# Substitutions in a nanobody against the gliding motility-associated lipoprotein GldH

Target, GldH from Flavobacteriaceae: MKKIILILVLFLSATSVQSQCSFLKTVIRPDNNEIKYFNPKPVIRQAEYEVGIAIYKNITSNEFMLNISVLFKTMTSQKLTNKVIIQTTNNKGIELIPLKSESMVMNQRDIAIGLYKIEQVDLEELNRYPLKSLFFYLEDNLKGSTITENNSILITELNCF

Starting nanobody (VHH), numbered sequentially along the chain: QVQLVESGGGLVQAGGSLRLSCAASRRTDDISIVAWFRQAPGKEREFVAKIVWRGTTTTYGDSVKGRFTISRDKGKNTVYLQMDSLKPEDTAVYYCAAAVLPFAFTDPGDYDYWGQGTQVTVSS

Co-folded model of the target and the binder:
């Protein structure tokens, strides 16, 4: 009886972990580069804007990237420029260098999206400690704040690789 | 996974118009960007226009701005390229392309799925 119950509990726990990684998506490019990625999840909700983030990985080059999506609400849309700065609950500051950014209108809402390189030396910190703060630049003006939700999202997503 | 089929190419006199269609033959849940490229003989593929699949943002190459219009039919999984005021320089094979990731612009390498192409010939 106890062994059967313990097996069922372990099975349910394992199923839950696999279910979180089941949101990992894949695209294979024409040159056979393989990109695995998550859709962004919200980490900051303010009156002026909302911010979502997600992990991207180029499997072929073994490079990790951060996707940032800024949904503009009461403020006028602006472009993502310059770096991103992450602070973890370990009080470590991490700077991410921009790779690409775009601005667009989606579902009648203005959004800015950016892709930022994550250096290998920073992966251990991001995989170990929850997020405390996220800062980014809009038209070279620093924005950002304390993380308000999903502060462990990068840990969760990095563990799917 | 996604199959793209272009249609609407042909022979047209300079100053005339053509409308190209790009039909996606499968579900497009993963597509962020659809674009048109063209390739004239002896040249590299050239960006023509792009549209955000689930939005209204469009972008045009400098050589076609003001003459070409990209649009989407929400009900048919189809993207169109309306080509007006055609010139002999517009003669090329026109390709439809789609990107899963939203960071696709003028580089053909940013696009994951490609159609077979449709010939457009503009006579003087």
């Amino acid at each position: 009886m106890k062994k059967i119950i313990l097996i069922l509990v372990l099975f349910l726990s394992a199923t839950s972990v696999q279910s979180q990684c089941s949101f990992l998506k894949t695209v294979i490019r024409p040159d056979n580069n393989e990109i695995k990625y998550f859709n962004p999840k919200p980490v900051i909700r303010q009156a002026e804007y909302e911010v979502g983030i997600a992990i991207y990985k180029n499997i072929t080059s073994n490079e990790f990237m951060l996707n940032i999506s800024v949904l503009f609400k009461t403020m006028t849309s602006q472009k993502l420029t310059n770096k991103v700065i992450i602070q973890t609950t370990n009080n470590k500051g991490i700077e991410l260098i921009p790779l690409k950014s775009e601005s667009m209108v989606m579902n009648q809402r203005d959004i800015a999206i950016g892709l930022y390189k994550i250096e290998q030396v920073d992966l251990e910190e991001l995989n170990r400690y929850p997020l405390k703060s996220l800062f980014f630049y809009l038209e070279d003006n620093l924005k950002g704040s304390t993380i308000t939700e999903n502060n462990s999202i990068l840990i969760t997503e990095l563990n799917c690789f | 996974q996604v199959q793209l089929v272009e249609s609407g190419g042909g022979l047209v006199q300079a100053g005339g118009s053509l409308r190209l269609s790009c039909a996606a033959s499968r579900r497009t849940d993963d597509i962020s960007i659809v674009a048109w490229f063209r390739q004239a003989p002896g040249k590299e593929r050239e960006f023509v226009a792009k549209i955000v699949w689930r939005g209204t943002t469009t972008t045009y190459g400098d050589s076609v701005k003001g003459r070409f219009t990209i649009s989407r039919d929400k009900g048919k999984n189809t993207v169109y390229l309306q080509m007006d005021s055609l010139k002999p320089e517009d003669t090329a094979v026109y390709y439809c392309a789609a990107a899963v990731l939203p960071f696709a612009f003028t580089d053909p390498g940013d696009y994951d799925y490609w159609g077979q192409g449709t010939q457009v010939t503009v006579s003087s």

All structures and binding effects described here were computed, and none is an experimental finding.

## Design 1: D112I

The predicted effect of D112I on target engagement was an improvement over the starting design. In the nanobody's CDR3, D112 had rested against target V27 and formed a salt bridge with target R29. Isoleucine kept only the V27 contact, and its nonpolar side chain may have suited that valine better than a carboxylate did.

Elsewhere, binder F103 gained a contact with target N67 and a backbone hydrogen bond to target K100. Binder D30 lost its salt bridge with target K25, and binder D110 lost its backbone hydrogen bond to target R29. The gain may therefore also have reflected a wider adjustment of the interface. This design became the running best.

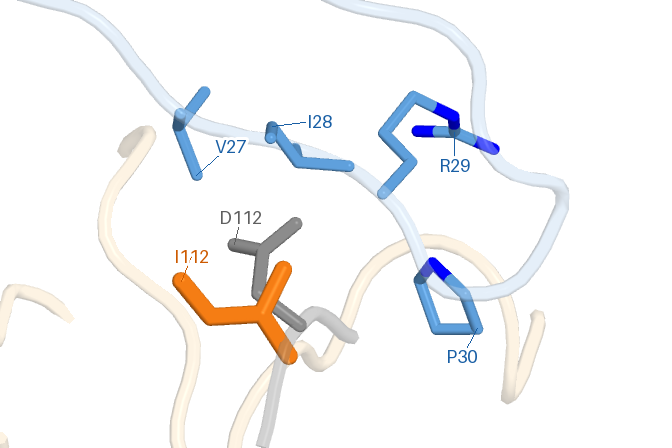
D112I near target V27, I28, R29 and P30, with the old side chain in gray, the new one in orange and target residues in blue. Dashes in these pictures mark polar contacts in a single prediction; the discussion ignores those that don't recur across predictions.

## Design 2: V52I

When V52I was introduced, predicted binding became much looser. Binder V52, in CDR2, had made a nonpolar contact with target M104. Isoleucine added just one carbon and preserved the hydrophobic character, yet the model could no longer place the nanobody reliably. The cause was not evident from the contacts, and valine was retained.

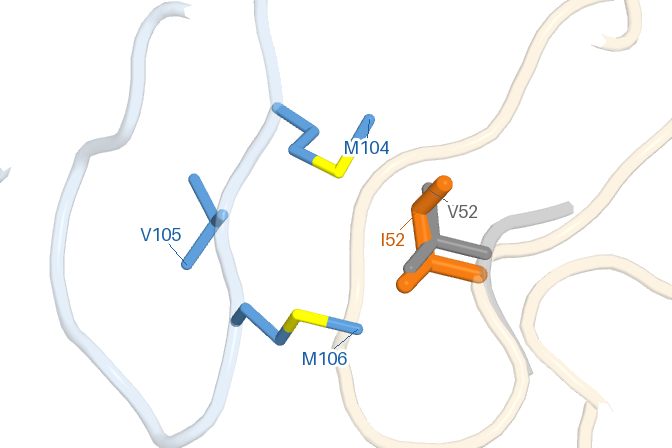
V52I beside target M104, V105 and M106.

## Design 3: D107E

Taken alone, the D107E variant was expected to bind less tightly than the running best. Binder D107, in CDR3, had only grazed target R29. Glutamate offered the same charge with a longer reach but made no consistent contact with the target. So small a contact change did little to explain the decline, and aspartate was kept.

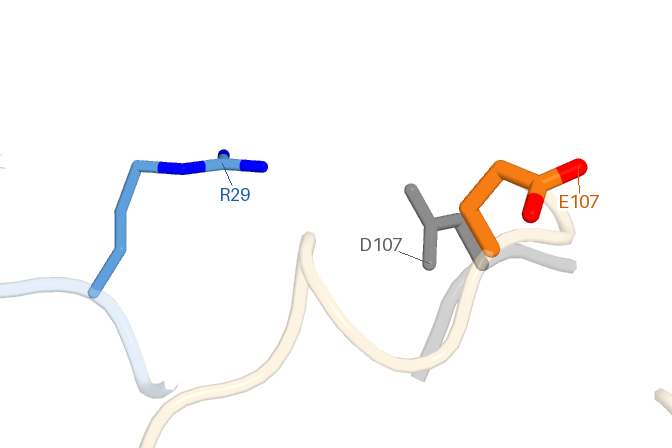
D107E and target R29.

## Design 4: F105W

With F105W, computed target engagement fell far below that of the running best. Binder F105, in CDR3, had been in marginal contact with target E102, and the tryptophan variant had no dependable binding geometry. The larger indole ring may have been hard to accommodate within the loop or against the target. The substitution was discarded.

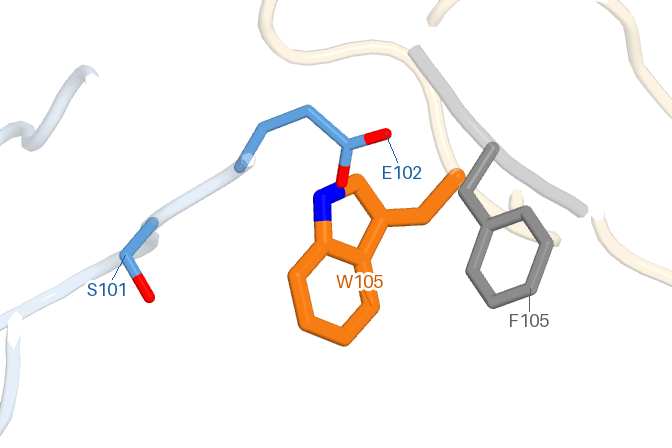
F105W near target S101 and E102.

## Design 5: D107Y

Introducing D107Y gave much weaker predicted binding. A bulky, neutral ring replaced the CDR3 aspartate at the fringe of target R29, and the position of the nanobody became uncertain. Both glutamate and tyrosine had now fared worse than aspartate, suggesting that this site preferred a short side chain, perhaps to support the loop's shape. D107 remained in place.

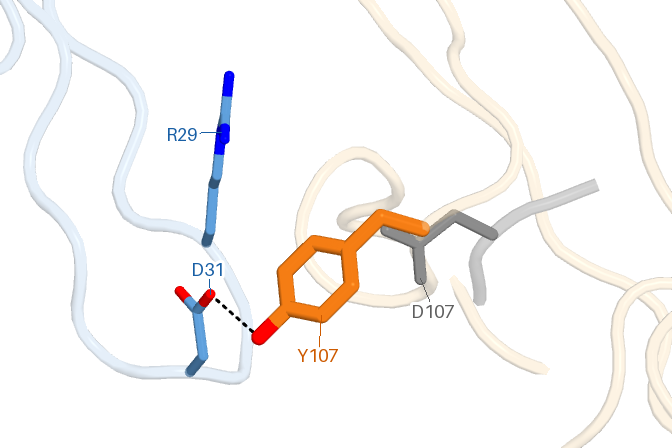
D107Y near target R29 and D31.

## Design 6: I112V

The I112V variant was predicted to bind more tightly than the running best. At this CDR3 position, valine lay against target V27 just as isoleucine had, so the contacts did not account for the gain. The progression from aspartate through isoleucine to valine was consistent with a preference for a compact nonpolar group. V112 was carried into the new running best.

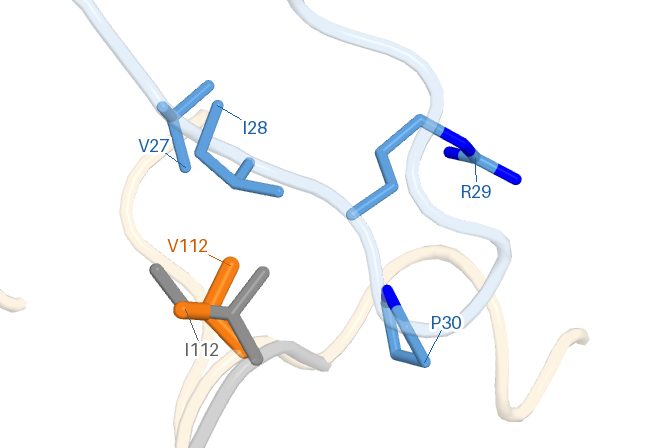
I112V near target V27, I28, R29 and P30.

## Design 7: V52I and V100Y

Together, V52I and V100Y sharply reduced modelled target engagement. Binder V52 in CDR2 had contacted target M104, and binder V100 in CDR3 had contacted target V27. With both side chains enlarged, no reliable complex emerged. Because V52I had already been strongly unfavorable by itself, the result said little about tyrosine at position 100. Neither substitution was kept.

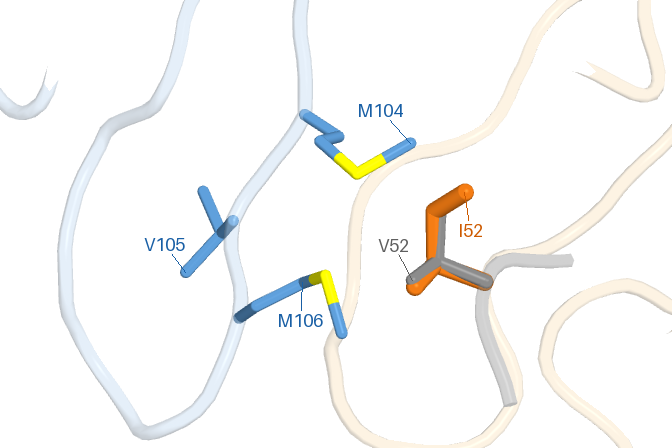
V52I beside target M104, V105 and M106.

## Design 8: K50H and T57S

When K50H and T57S were introduced into CDR2, predicted binding loosened greatly. Binder K50 had formed a salt bridge with target E102, while binder T57 had leaned on target M104 and hydrogen-bonded to the backbone of target V105. The variant could not be positioned with confidence.

Histidine is shorter than lysine and mostly uncharged at neutral pH, and serine keeps threonine's hydroxyl but lacks its methyl group. Either change could have weakened the hold on this target strand, and both were dropped.

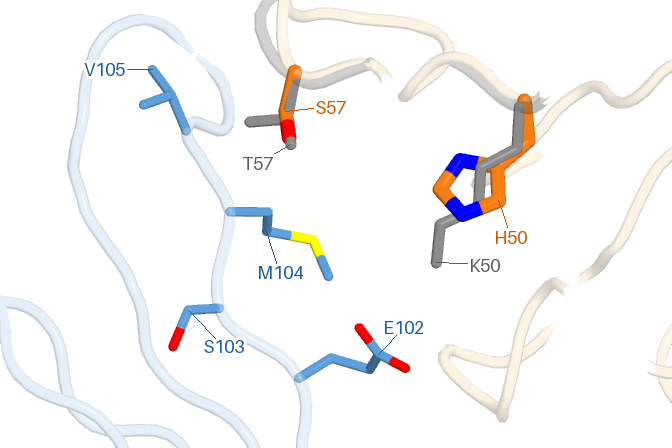
T57S and K50H laid onto the earlier design's pose, beside target E102, S103, M104 and V105.

## Design 9: G55R and L101F

The variant carrying G55R and L101F was expected to bind far less tightly than the running best. Binder G55, in CDR2, had brushed target V105 and M106, while binder L101, in CDR3, had nestled against target V27, Y37 and Y56. Both substitutions added bulk, and the model found no convincing placement. This design alone could not apportion the loss between them, and the running best was unchanged.

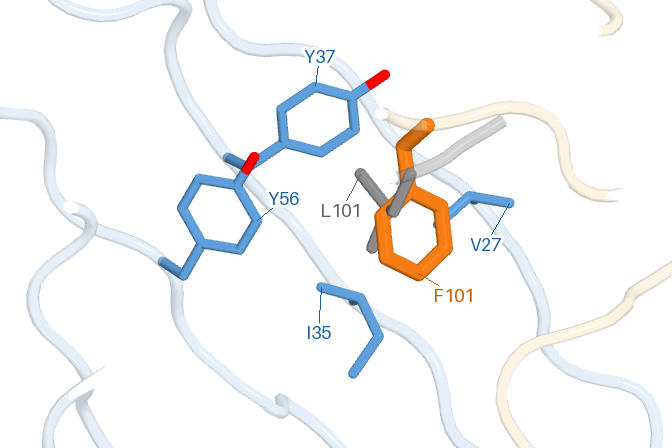
L101F among target V27, I35, Y37 and Y56.

## Design 10: K50E and T57D

Predicted engagement was greatly reduced by K50E and T57D, both in CDR2. The resulting complex was too uncertain to assign contacts. Glutamate in place of binder K50 would have turned an attraction to target E102 into a likely repulsion. Aspartate in place of binder T57 would have put a charge where threonine had met target M104 and the V105 backbone. Both explanations were plausible but could not be separated, and the pair was set aside.

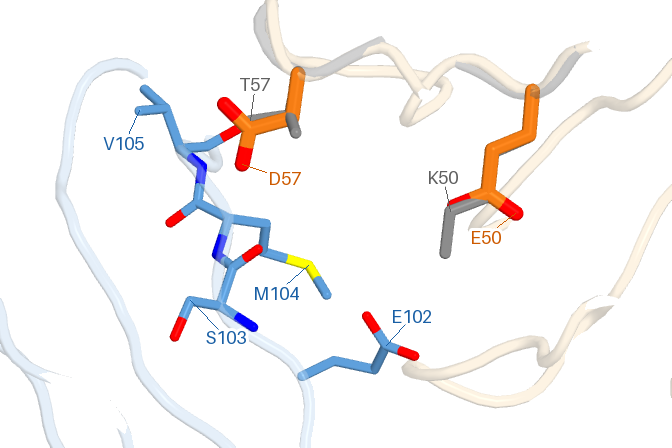
T57D and K50E laid onto the earlier design's pose, beside target E102, S103, M104 and V105.

## Design 11: Y111H

Introducing Y111H led to much looser computed binding. Binder Y111, in CDR3, had made only glancing contact with target P30, yet the histidine variant lacked a well-defined bound position. That slight contact did not explain so large a loss, although tyrosine may have helped to organize the loop. Y111 was retained.

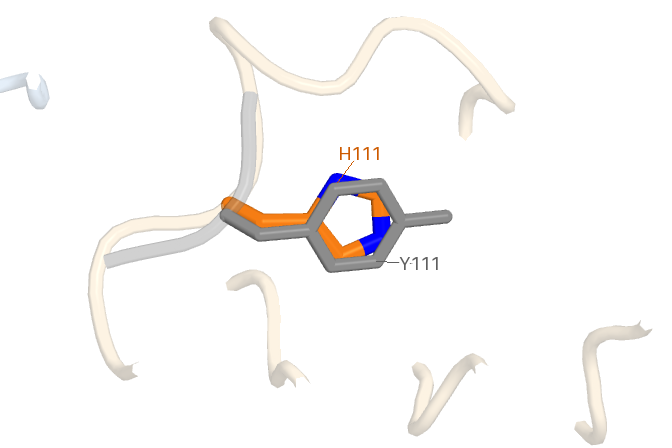
Y111H, with no target residue close enough to be drawn.

## Design 12: V52F

On its own, V52F was predicted to weaken binding relative to the running best. Phenylalanine preserved this CDR2 position's contact with target M104, but a backbone-to-backbone hydrogen bond between binder R54 and target N107 disappeared. The ring may have shifted the neighboring part of the loop. The penalty was milder than with the smaller isoleucine, so size alone did not explain the preference for valine, which was kept.

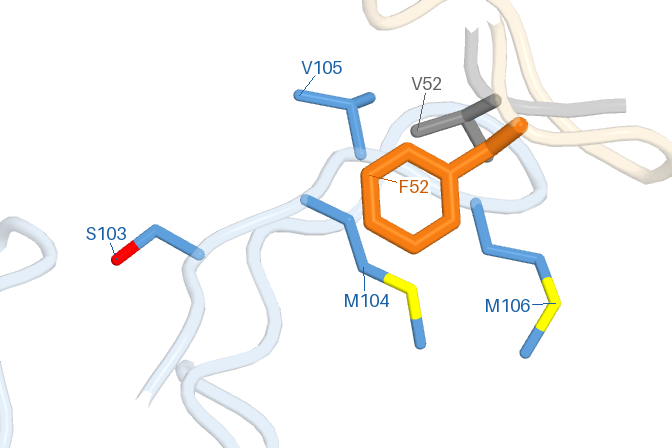
V52F beside target S103, M104, V105 and M106.

## Design 13: G55R

The computed effect of G55R alone was a large drop in target engagement. The CDR2 glycine had skimmed target V105 and M106, and with arginine the binding geometry became unreliable. Glycine takes little room and permits backbone angles that other residues disfavor, so either property may have mattered. This substitution was thus sufficient for a loss like that of design 9, and it was not adopted.

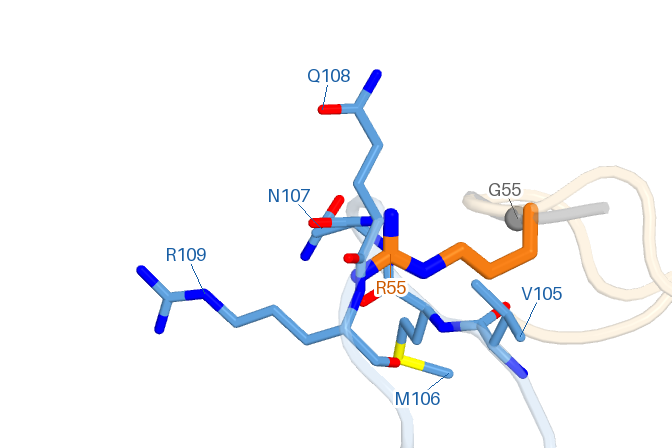
G55R laid onto the earlier design's pose, near target V105, M106, N107, Q108 and R109.

## Design 14: T57S and D110F

When T57S was combined with D110F, modelled binding became far weaker, and the nanobody had no trustworthy placement. In CDR2, binder T57 had contacted target M104 and the V105 backbone. In CDR3, binder D110 had formed salt bridges with target R29 and K100, which phenylalanine could not reproduce. Losing that charge was a plausible cause, but T57S had also appeared in the unfavorable design 8 and could not be excluded. Neither was carried forward.

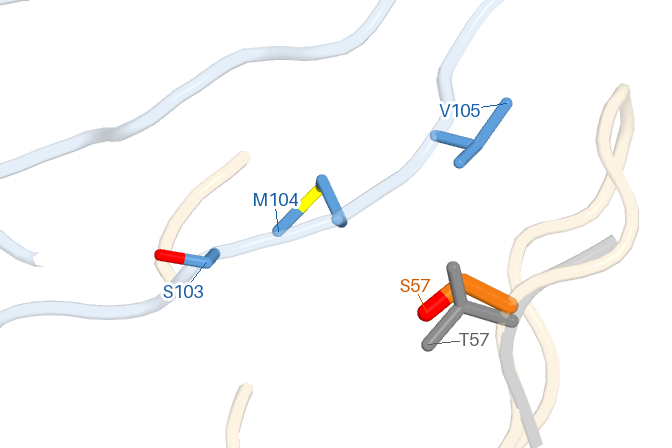
T57S beside target S103, M104 and V105.

## Design 15: L101F

Taken alone, the L101F variant was expected to bind much less tightly than the running best. The CDR3 leucine had fitted against target V27, Y37 and Y56, whereas phenylalanine left the complex poorly defined. This hydrophobic patch may have suited a branched aliphatic group better than a larger, rigid ring. Each substitution in design 9 had therefore proved unfavorable separately, and L101 was kept.

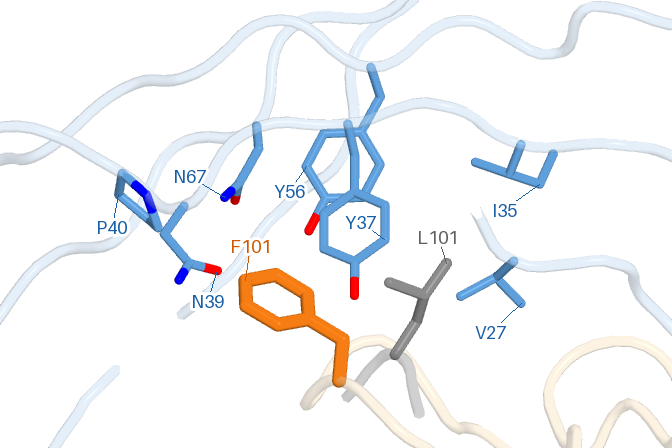
L101F among target V27, I35, Y37, N39, P40, Y56 and N67.

## Design 16: F105N and G109Y

With F105N and G109Y, both in CDR3, predicted target engagement improved over the running best. Binder F105 had scarcely reached target E102, whereas asparagine hydrogen-bonded to it. A small polar amide plausibly suited that carboxylate better than the phenylalanine or tryptophan ring had.

Binder G109 had made a backbone hydrogen bond to target R29. Tyrosine instead lay against target P30 and D31, in a loop where proline offers a good surface for an aromatic ring. Both substitutions were kept, although neither could be credited individually.

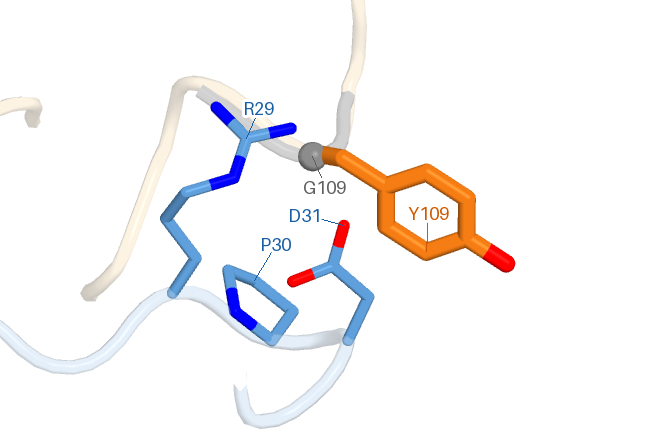
G109Y near target R29, P30 and D31.

## The overall best design

Design 16 was the best overall and was predicted to bind far better than the starting nanobody, with a confidently modelled interface. It differed from the start by F105N, G109Y and D112V.

Final sequence: QVQLVESGGGLVQAGGSLRLSCAASRRTDDISIVAWFRQAPGKEREFVAKIVWRGTTTTYGDSVKGRFTISRDKGKNTVYLQMDSLKPEDTAVYYCAAAVLPFANTDPYDYVYWGQGTQVTVSS

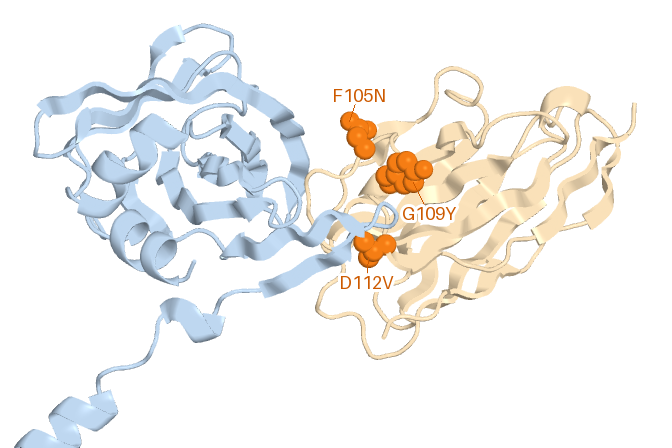
The whole final complex, with the target in pale blue, the binder in pale orange and side chains that differ from the start as orange spheres.

## What the predictions favored against GldH

CDR3 covered a largely hydrophobic surface on the target's strands. Binder V100 met target V27, L101 met target V27, Y37 and Y56, and P102 met target I113. The aromatic binder F103 contacted target Y56, N67, K100, I113, G114 and L115. The predictions favored leucine over phenylalanine at binder position 101, and a small nonpolar residue at 112.

Around this surface, the best design matched target charges with complementary groups. The basic binder K50 and the amide of N105 engaged target E102, while the acidic binder D110 paired with target R29 and K100. Binder Y109 added an aromatic contact at target P30 and D31. Support for these choices came from the modelled contacts and from paired substitutions only.

In CDR2, the predictions favored valine at binder position 52, against target M104 and M106, and glycine at 55. Binder T57 and the R54 backbone supplied hydrogen bonds to the backbone of target V105 and N107, respectively.

The predictions disfavored the larger side chains tried at binder positions 52, 55, 101, 105 and 107, as well as the paired substitutions that removed the native charge at 50 or 110. They also favored keeping binder D107 and Y111, even though both made little contact with the target.